The site on prefoldin subunit 1 from Rhodosorus marinus posed a problem of mixed chemistry: its helices set hydrophobic side chains among charged and polar ones, so a binder had to cover the former without stranding the latter. The binder was a nanobody of 112 residues, numbered here sequentially along the chain, as is the target, and not by an antibody scheme. All structures and binding effects below were model predictions, and experiments might show otherwise.

Target sequence: MSKLDKATVDQVMELGNRVNEIRRHLSQITMQLQNAERERAIARLSLNHLDQLPETTNTFKPVGKMFVLEDKEGLKQQLNESMKQSAEDSAAKASLRDQFVAKLKENEAQVEELTAQLQKQSDGSSSK

Starting nanobody: EVQLVESGGGLVQAGGSLRLSCVASGIIDDSTIMAWYRQPPGNERDWVATIAGSILLYADSVKGRFTVSRDNAKNTLYLQMNSLEPEDTATYYCWDGNRSIWGQGTLVTVSS

Computed backbone of the complex, before any changes:
Amino acid sequence: MSKLDKATVDQVMELGNRVNEIRRHLSQITMQLQNAERERAIARLSLNHLDQLPETTNTFKPVGKMFVLEDKEGLKQQLNESMKQSAEDSAAKASLRDQFVAKLKENEAQVEELTAQLQKQSDGSSSK
Amino acid sequence: EVQLVESGGGLVQAGGSLRLSCVASGIIDDSTIMAWYRQPPGNERDWVATIAGSILLYADSVKGRFTVSRDNAKNTLYLQMNSLEPEDTATYYCWDGNRSIWGQGTLVTVSS
């Protein structure tokens, strides 16, 4: 028969699966936050460039793979609104990242504790 | 393109229960991170609960009273709210974290 407590082994496996799931979500959130910050940085550079153009300059905005005529102030307004929405979304995702980090640490500590219990069982020494 | 529509808000007495729904116009699945937020009158939007696959997370102020769940076949996110308190009064928003989409909100008012 097994020397190890089946209930504890099952708990370790289940927590391990949850830790892996949390890590996948955390990696995804982190990437999305980085991409959003990069996009906001590009938007800031675009706003700076637009400010340097004469007021009468016709400008074009990208629409998919095409460009359409847009006046300078219309483009600035669209960039500012996009940046504001992006920042609000990033704040929500940063909060979510912190939630997952806290949960990850909690579950990792539980896995470590249960694994130590299993090691005591395997060493032939039980102190339950 | 995907839209989220909350429903189920209303007036309820303290100690009561209410179930909020959020229907997505697109497919949601276990890889979709969904959450509930709330905005009390005159205050900033606060996080309430998150569901991501098998992971459920709750703000301390709602633990034990609120339950988040999801029905992927109906593209619907739920928030079961029990033991409601006047400080739970807020507009509740559904959020799709992958698509960065918010719903329009549904008002919950808890009277003493």

Each variant carried one swap and was compared with the current lead, initially the starting nanobody.

The first variant had serine in place of Gly53, a CDR2 residue that only grazed the target's Glu21 and His25. Predicted binding was about the same, and the swap was not kept. The serine packed against Glu21 and hydrogen-bonded to His25, but binder Ser54 lost its backbone hydrogen bond to Glu21, and binder Ile55 left target Arg18. Gains and losses may have cancelled.

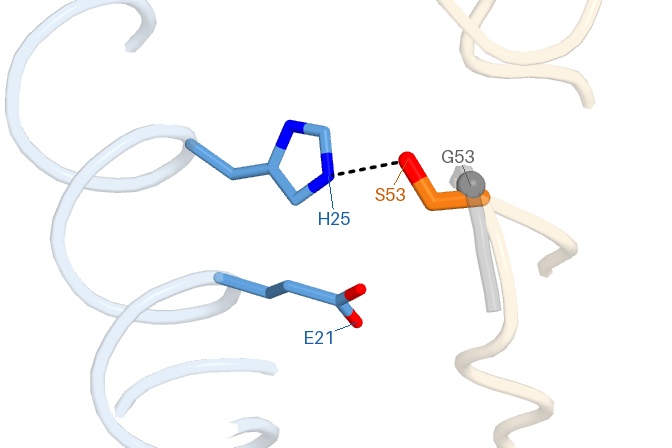
Serine in place of Gly53 beside target Glu21 and His25; close-ups show the old side chain in gray, the new one in orange and target residues in blue. The close-ups each come from a single predicted structure, whose polar contacts are dashed; the discussion ignores those that don't recur across predictions.

In CDR3, alanine went in place of Gly97, whose backbone hydrogen-bonded to target Lys93. This variant was predicted to bind more tightly and became the current lead. The alanine only brushed the target's Gln32, Lys93 and Leu96, without that hydrogen bond, while binder Ile33 gained packing on target Phe100. With so little direct contact, the methyl group may have helped by restricting a flexible loop.

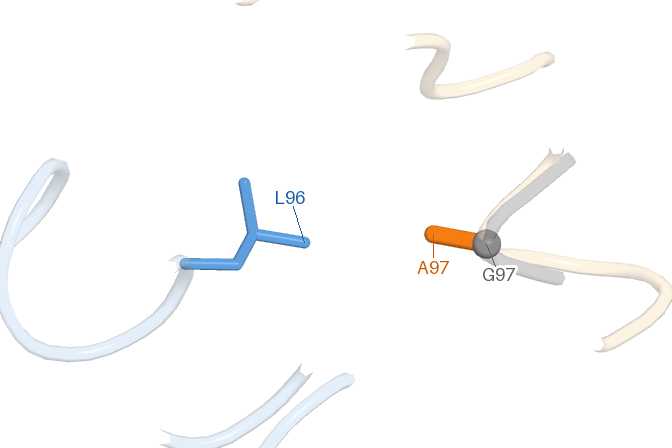
Alanine in place of Gly97, with target Leu96.

Aspartate was tried in place of Trp95, a CDR3 residue that hydrogen-bonded to target Asp89 and packed on Ala92, Lys93 and Leu96. The variant was predicted to bind more weakly and was dropped. The aspartate made no lasting contact. Binder Asn98 gained a backbone hydrogen bond to target Gln32, but binder Trp47 and Thr50 lost their bonds to target Gln99. A negative charge near Asp89 was a plausible liability.

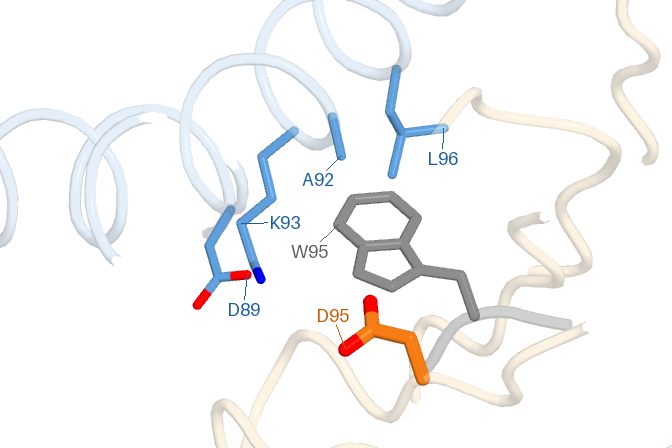
Aspartate in place of Trp95, with target Asp89, Ala92, Lys93 and Leu96.

Glutamate in place of Gly53 altered a residue that, in the current lead, just reached target Glu21. The prediction showed little change in binding, and the lead stood. The glutamate formed a salt bridge with target Arg24, hydrogen-bonded to His25 and packed on His25 and Glu21. However, it also sat close to Glu21's like charge, and binder Ile55 lost target Arg18. Repulsion may have offset the new attractions.

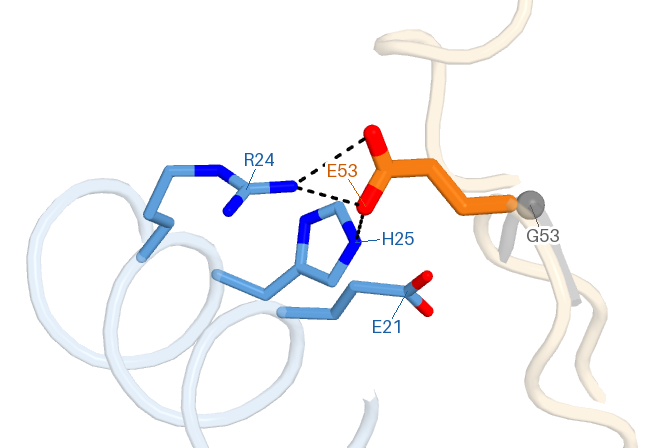
Glutamate in place of Gly53, with target Glu21, Arg24 and His25.

Further along CDR2, phenylalanine stood in place of Leu57, which packed on the target's Gln99, Phe100 and Lys103. Binding was predicted to be much as before, so leucine stayed. The ring covered the same three residues, while binder Trp47 and Thr50 lost their hydrogen bonds to Gln99 and binder Ile55 lost target Arg18. Either hydrophobic side chain seemed to serve here.

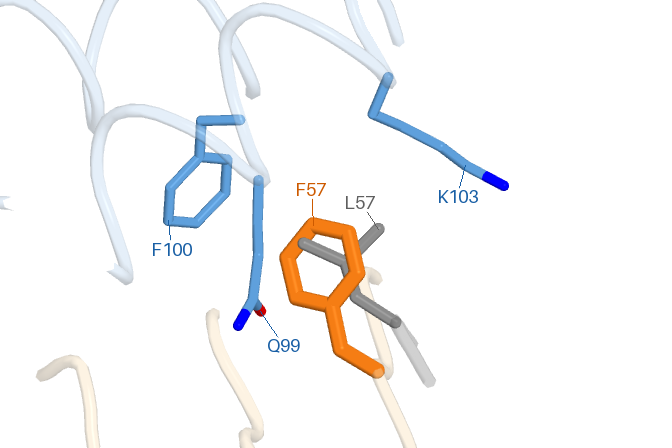
Phenylalanine in place of Leu57, with target Gln99, Phe100 and Lys103.

Asparagine was put in place of Trp95, removing the indole that bonded to target Asp89 and lay against Ala92, Lys93 and Leu96. Tighter binding was predicted, and this variant, carrying Asn95 and Ala97, became the current lead. The asparagine scarcely met Asp89, but the interface rearranged. Binder Trp102 now hydrogen-bonded to Asp89, the backbone of binder Asn98 bonded to target Gln32, and binder Thr50 packed on target Phe100. Binder Ile33 left target Leu96, and Trp47 and Thr50 lost their bonds to target Gln99. Removing bulk may have let the nanobody settle differently. Aspartate was similar in size and shared some of these shifts, so its charge probably explained the opposite outcome.

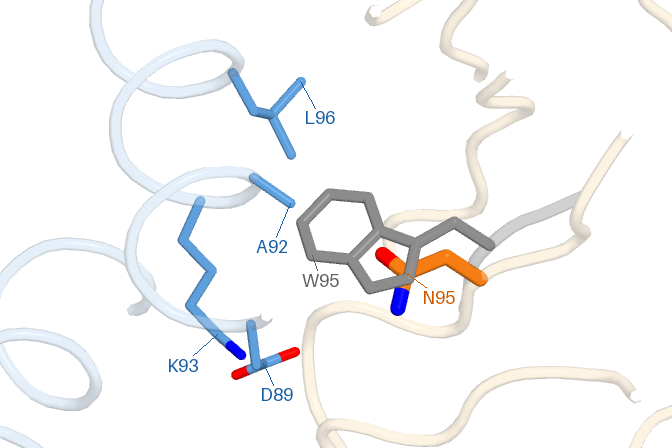
Asparagine in place of Trp95, with target Asp89, Ala92, Lys93 and Leu96.

Glycine was then restored in place of Ala97, whose backbone in the current lead hydrogen-bonded to target Lys93. The variant was predicted to bind far more weakly, and alanine was retained. Glycine lost that bond and only skimmed the target's Gln32 and Lys93. Alanine had now been favored with either tryptophan or asparagine at binder position 95, consistent with a role in steadying the loop.

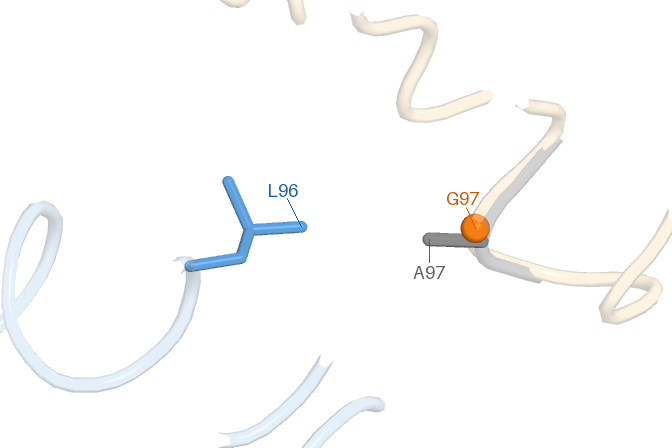
Glycine in place of Ala97, with target Leu96.

Another CDR3 swap put lysine in place of Ser100, which hydrogen-bonded to the target's Asp89 and Lys93. Much weaker binding was predicted, and the lead was unchanged. Lysine packed on Asp89 but formed no salt bridge and kept neither hydrogen bond. Binder Asn98 also lost its bond to target Gln32, and binder Trp102 its packing on target Ala92. A long, positive side chain probably fitted poorly beside Lys93, where a small hydroxyl could serve both charged partners.

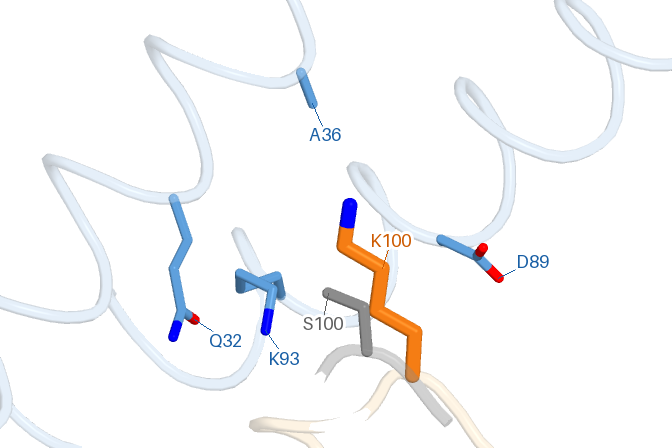
Lysine in place of Ser100, with target Gln32, Ala36, Asp89 and Lys93.

In CDR1, asparagine went in place of Asp30, which made only glancing contact with target His25. The variant was predicted to bind about as tightly as the lead and was not adopted. Asparagine remained just as peripheral, although binder Asn98 gained a hydrogen bond to target Gln28. The charge at this edge position appeared to matter little.

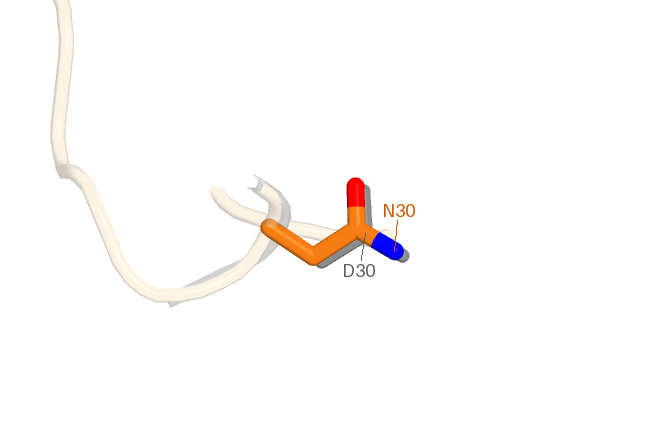
Asparagine in place of Asp30, with no target residue near enough to be drawn.

Glycine in place of Ala52 removed a CDR2 methyl group that packed on the target's His25 and Phe100. This left predicted binding essentially unchanged, and alanine stayed. The glycine gave up the packing but made a backbone hydrogen bond to His25, which may have compensated.

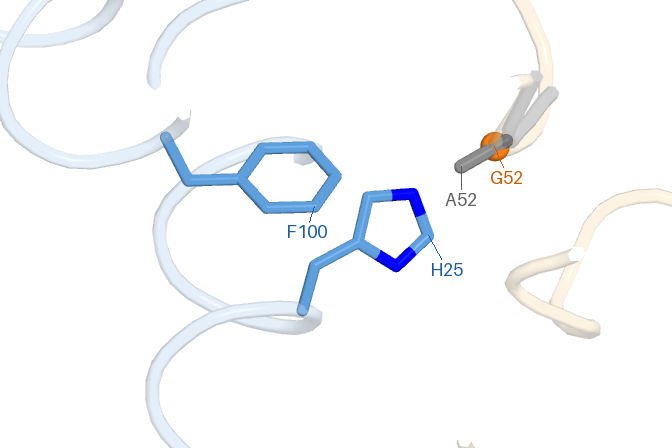
Glycine in place of Ala52, with target His25 and Phe100.

Nearby, phenylalanine was tested in place of Thr50, which rested on the target's Leu96 and Phe100. The variant was predicted to bind more weakly and was set aside. The ring kept both contacts and added target Gln99, and binder Asn98 bonded to target Gln28. Yet binder Leu57 lost Phe100 and binder Ile55 lost target Arg18, suggesting that the extra bulk displaced its CDR2 neighbors.

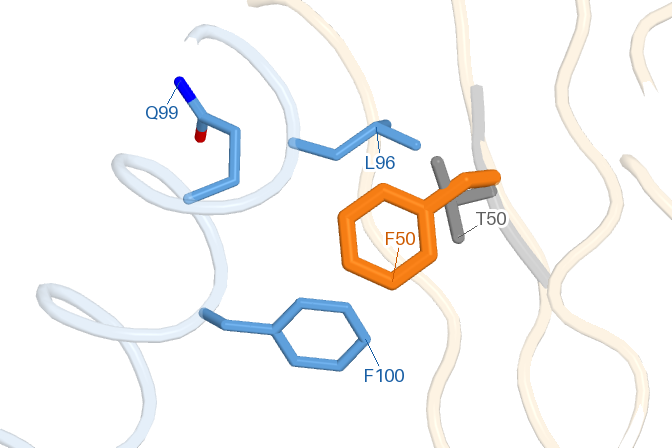
Phenylalanine in place of Thr50, with target Leu96, Gln99 and Phe100.

Phenylalanine was also tried in place of Ala52, the small residue against target His25 and Phe100. Predicted binding was far weaker, and the swap was discarded. No reliable bound arrangement emerged, so its contacts could not be read. The likeliest explanation was too little room for a ring.

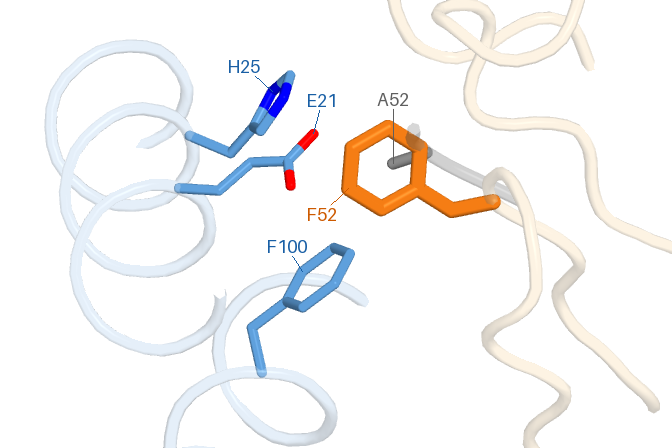
Phenylalanine in place of Ala52, with target Glu21, His25 and Phe100.

The next variant had tyrosine in place of Ser54, a CDR2 residue that hydrogen-bonded to target Glu21 through both backbone and side chain. It was predicted to bind much more weakly, so serine remained. Tyrosine hardly reached Glu21 and binder Ile55 lost target Arg18, although binder Asn98 gained a bond to target Gln28. Tyrosine's hydroxyl was presumably too far from the backbone to reproduce serine's paired bonds.

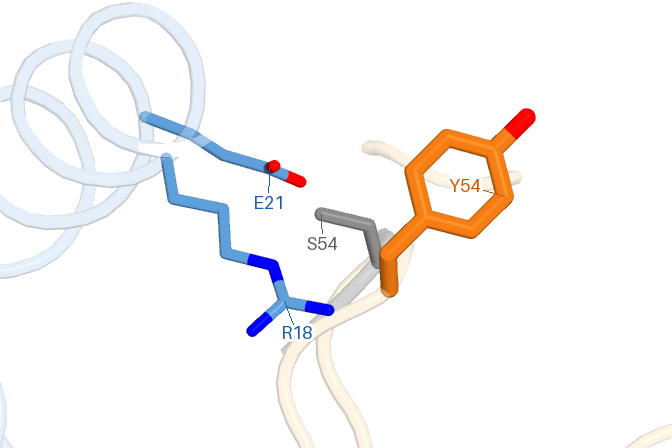
Tyrosine in place of Ser54, with target Arg18 and Glu21.

Valine in place of Ile55 shortened a CDR2 side chain that packed on the target's Arg18, Glu21, Ile22 and Phe100. No appreciable change in binding was predicted, and the lead kept isoleucine. Valine held on to Ile22 and Phe100 alone, suggesting that these hydrophobic contacts mattered more than those with the two charged residues.

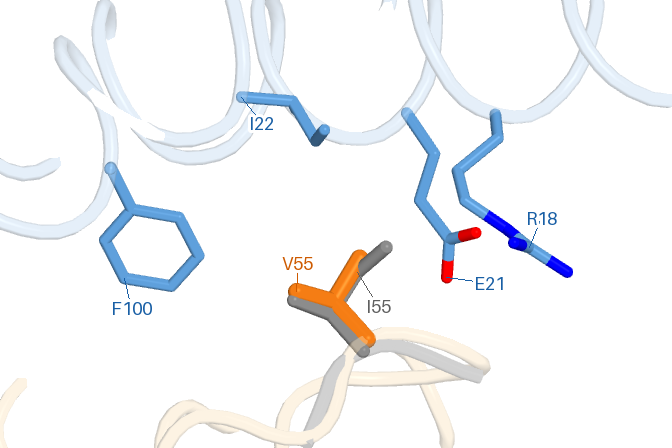
Valine in place of Ile55, with target Arg18, Glu21, Ile22 and Phe100.

Histidine was introduced in place of Ala52, changing the methyl group that faced target His25 and Phe100. The variant was predicted to bind far more weakly and was not kept. As with phenylalanine, the complex could not be modelled with confidence. Both a polar and a nonpolar ring had been disfavored while glycine was tolerated, which pointed to size as the constraint.

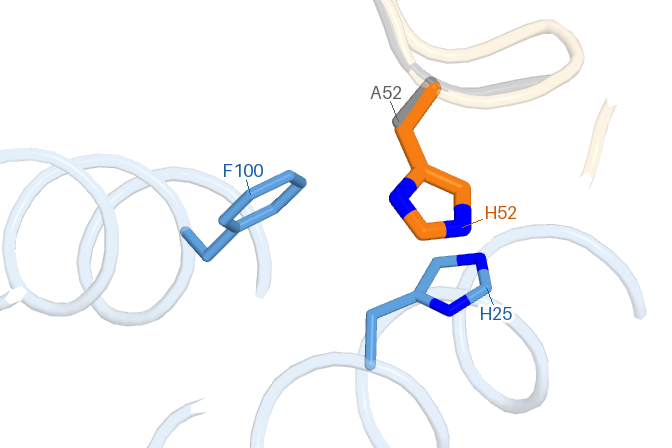
Histidine in place of Ala52, with target His25 and Phe100.

Back in CDR1, valine went in place of Ser31, which lay at the fringe of the target's His25 and Gln28. Predicted binding stayed about level, and the lead held. Valine touched the same pair just as lightly, apparently finding no hydrophobic surface to bury.

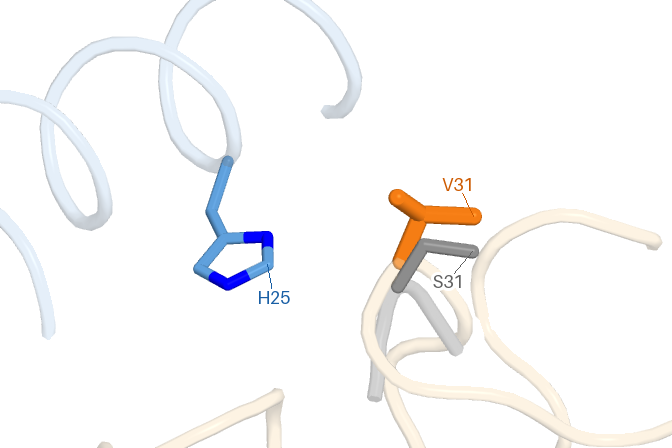
Valine in place of Ser31, with target His25.

Leucine in place of Ser31 put a longer side chain at that same light contact with target His25 and Gln28. It was predicted to bind neither more tightly nor more weakly, and serine stayed. The added reach produced no firmer contact, so this position probably lay outside the working interface.

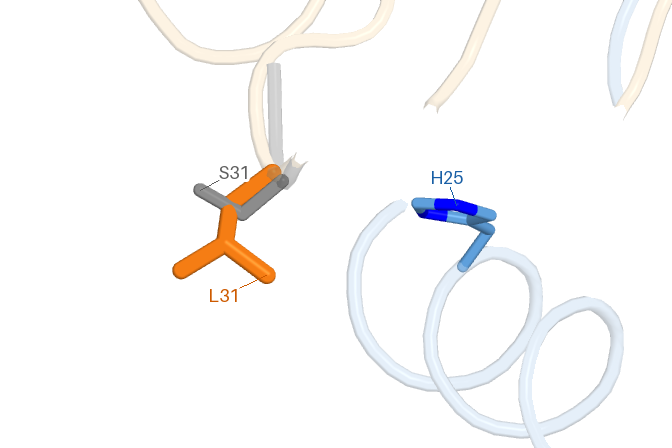
Leucine in place of Ser31, with target His25.

The best design overall carried two swaps, asparagine in place of Trp95 and alanine in place of Gly97. It was predicted to bind far more tightly than the starting nanobody, with moderate confidence in the modelled interface.

Final nanobody: EVQLVESGGGLVQAGGSLRLSCVASGIIDDSTIMAWYRQPPGNERDWVATIAGSILLYADSVKGRFTVSRDNAKNTLYLQMNSLEPEDTATYYCNDANRSIWGQGTLVTVSS

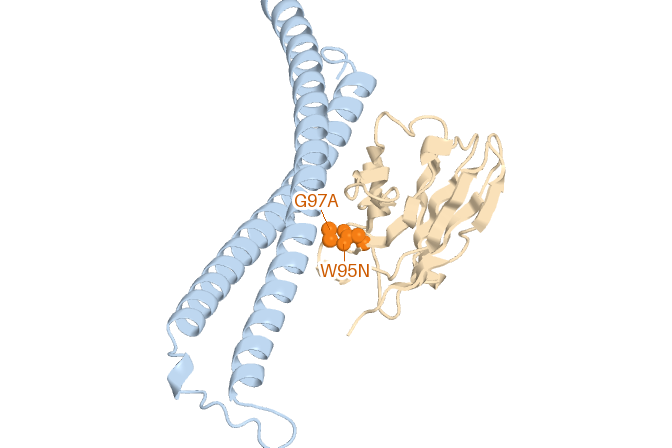
The whole final complex, with the target in pale blue, the binder in pale orange and the side chains that differ from the start as orange spheres.

For this target, the predictions favored compact side chains around a hydrophobic center. Binder Ile33, Thr50, Ala52, Ile55 and Leu57 all converged on target Phe100 and between them also covered Ile22, His25, Ile29 and Leu96. Binder position 52 needed alanine or glycine, and 50 did better with threonine than phenylalanine, while 55 accepted isoleucine or valine and 57 leucine or phenylalanine. Framework residues Tyr37, Trp47 and Trp102 added contacts with the target's Ala92, Gln99 and Asp89, though they were never varied.

At the charged margins, the predictions favored short hydrogen-bonding groups: binder Ser54 for target Glu21, and binder Ser100 for target Asp89 and Lys93. In CDR3 they preferred a small, neutral asparagine at 95 and alanine at 97, with the loop's backbone bonding to the target's Lys93 and Gln32. Swaps at binder positions 30, 31 and 53 offered no predicted gain. The choices to avoid, by these predictions, were rings at 50, 52 and 54, aspartate at 95, glycine at 97 and lysine at 100.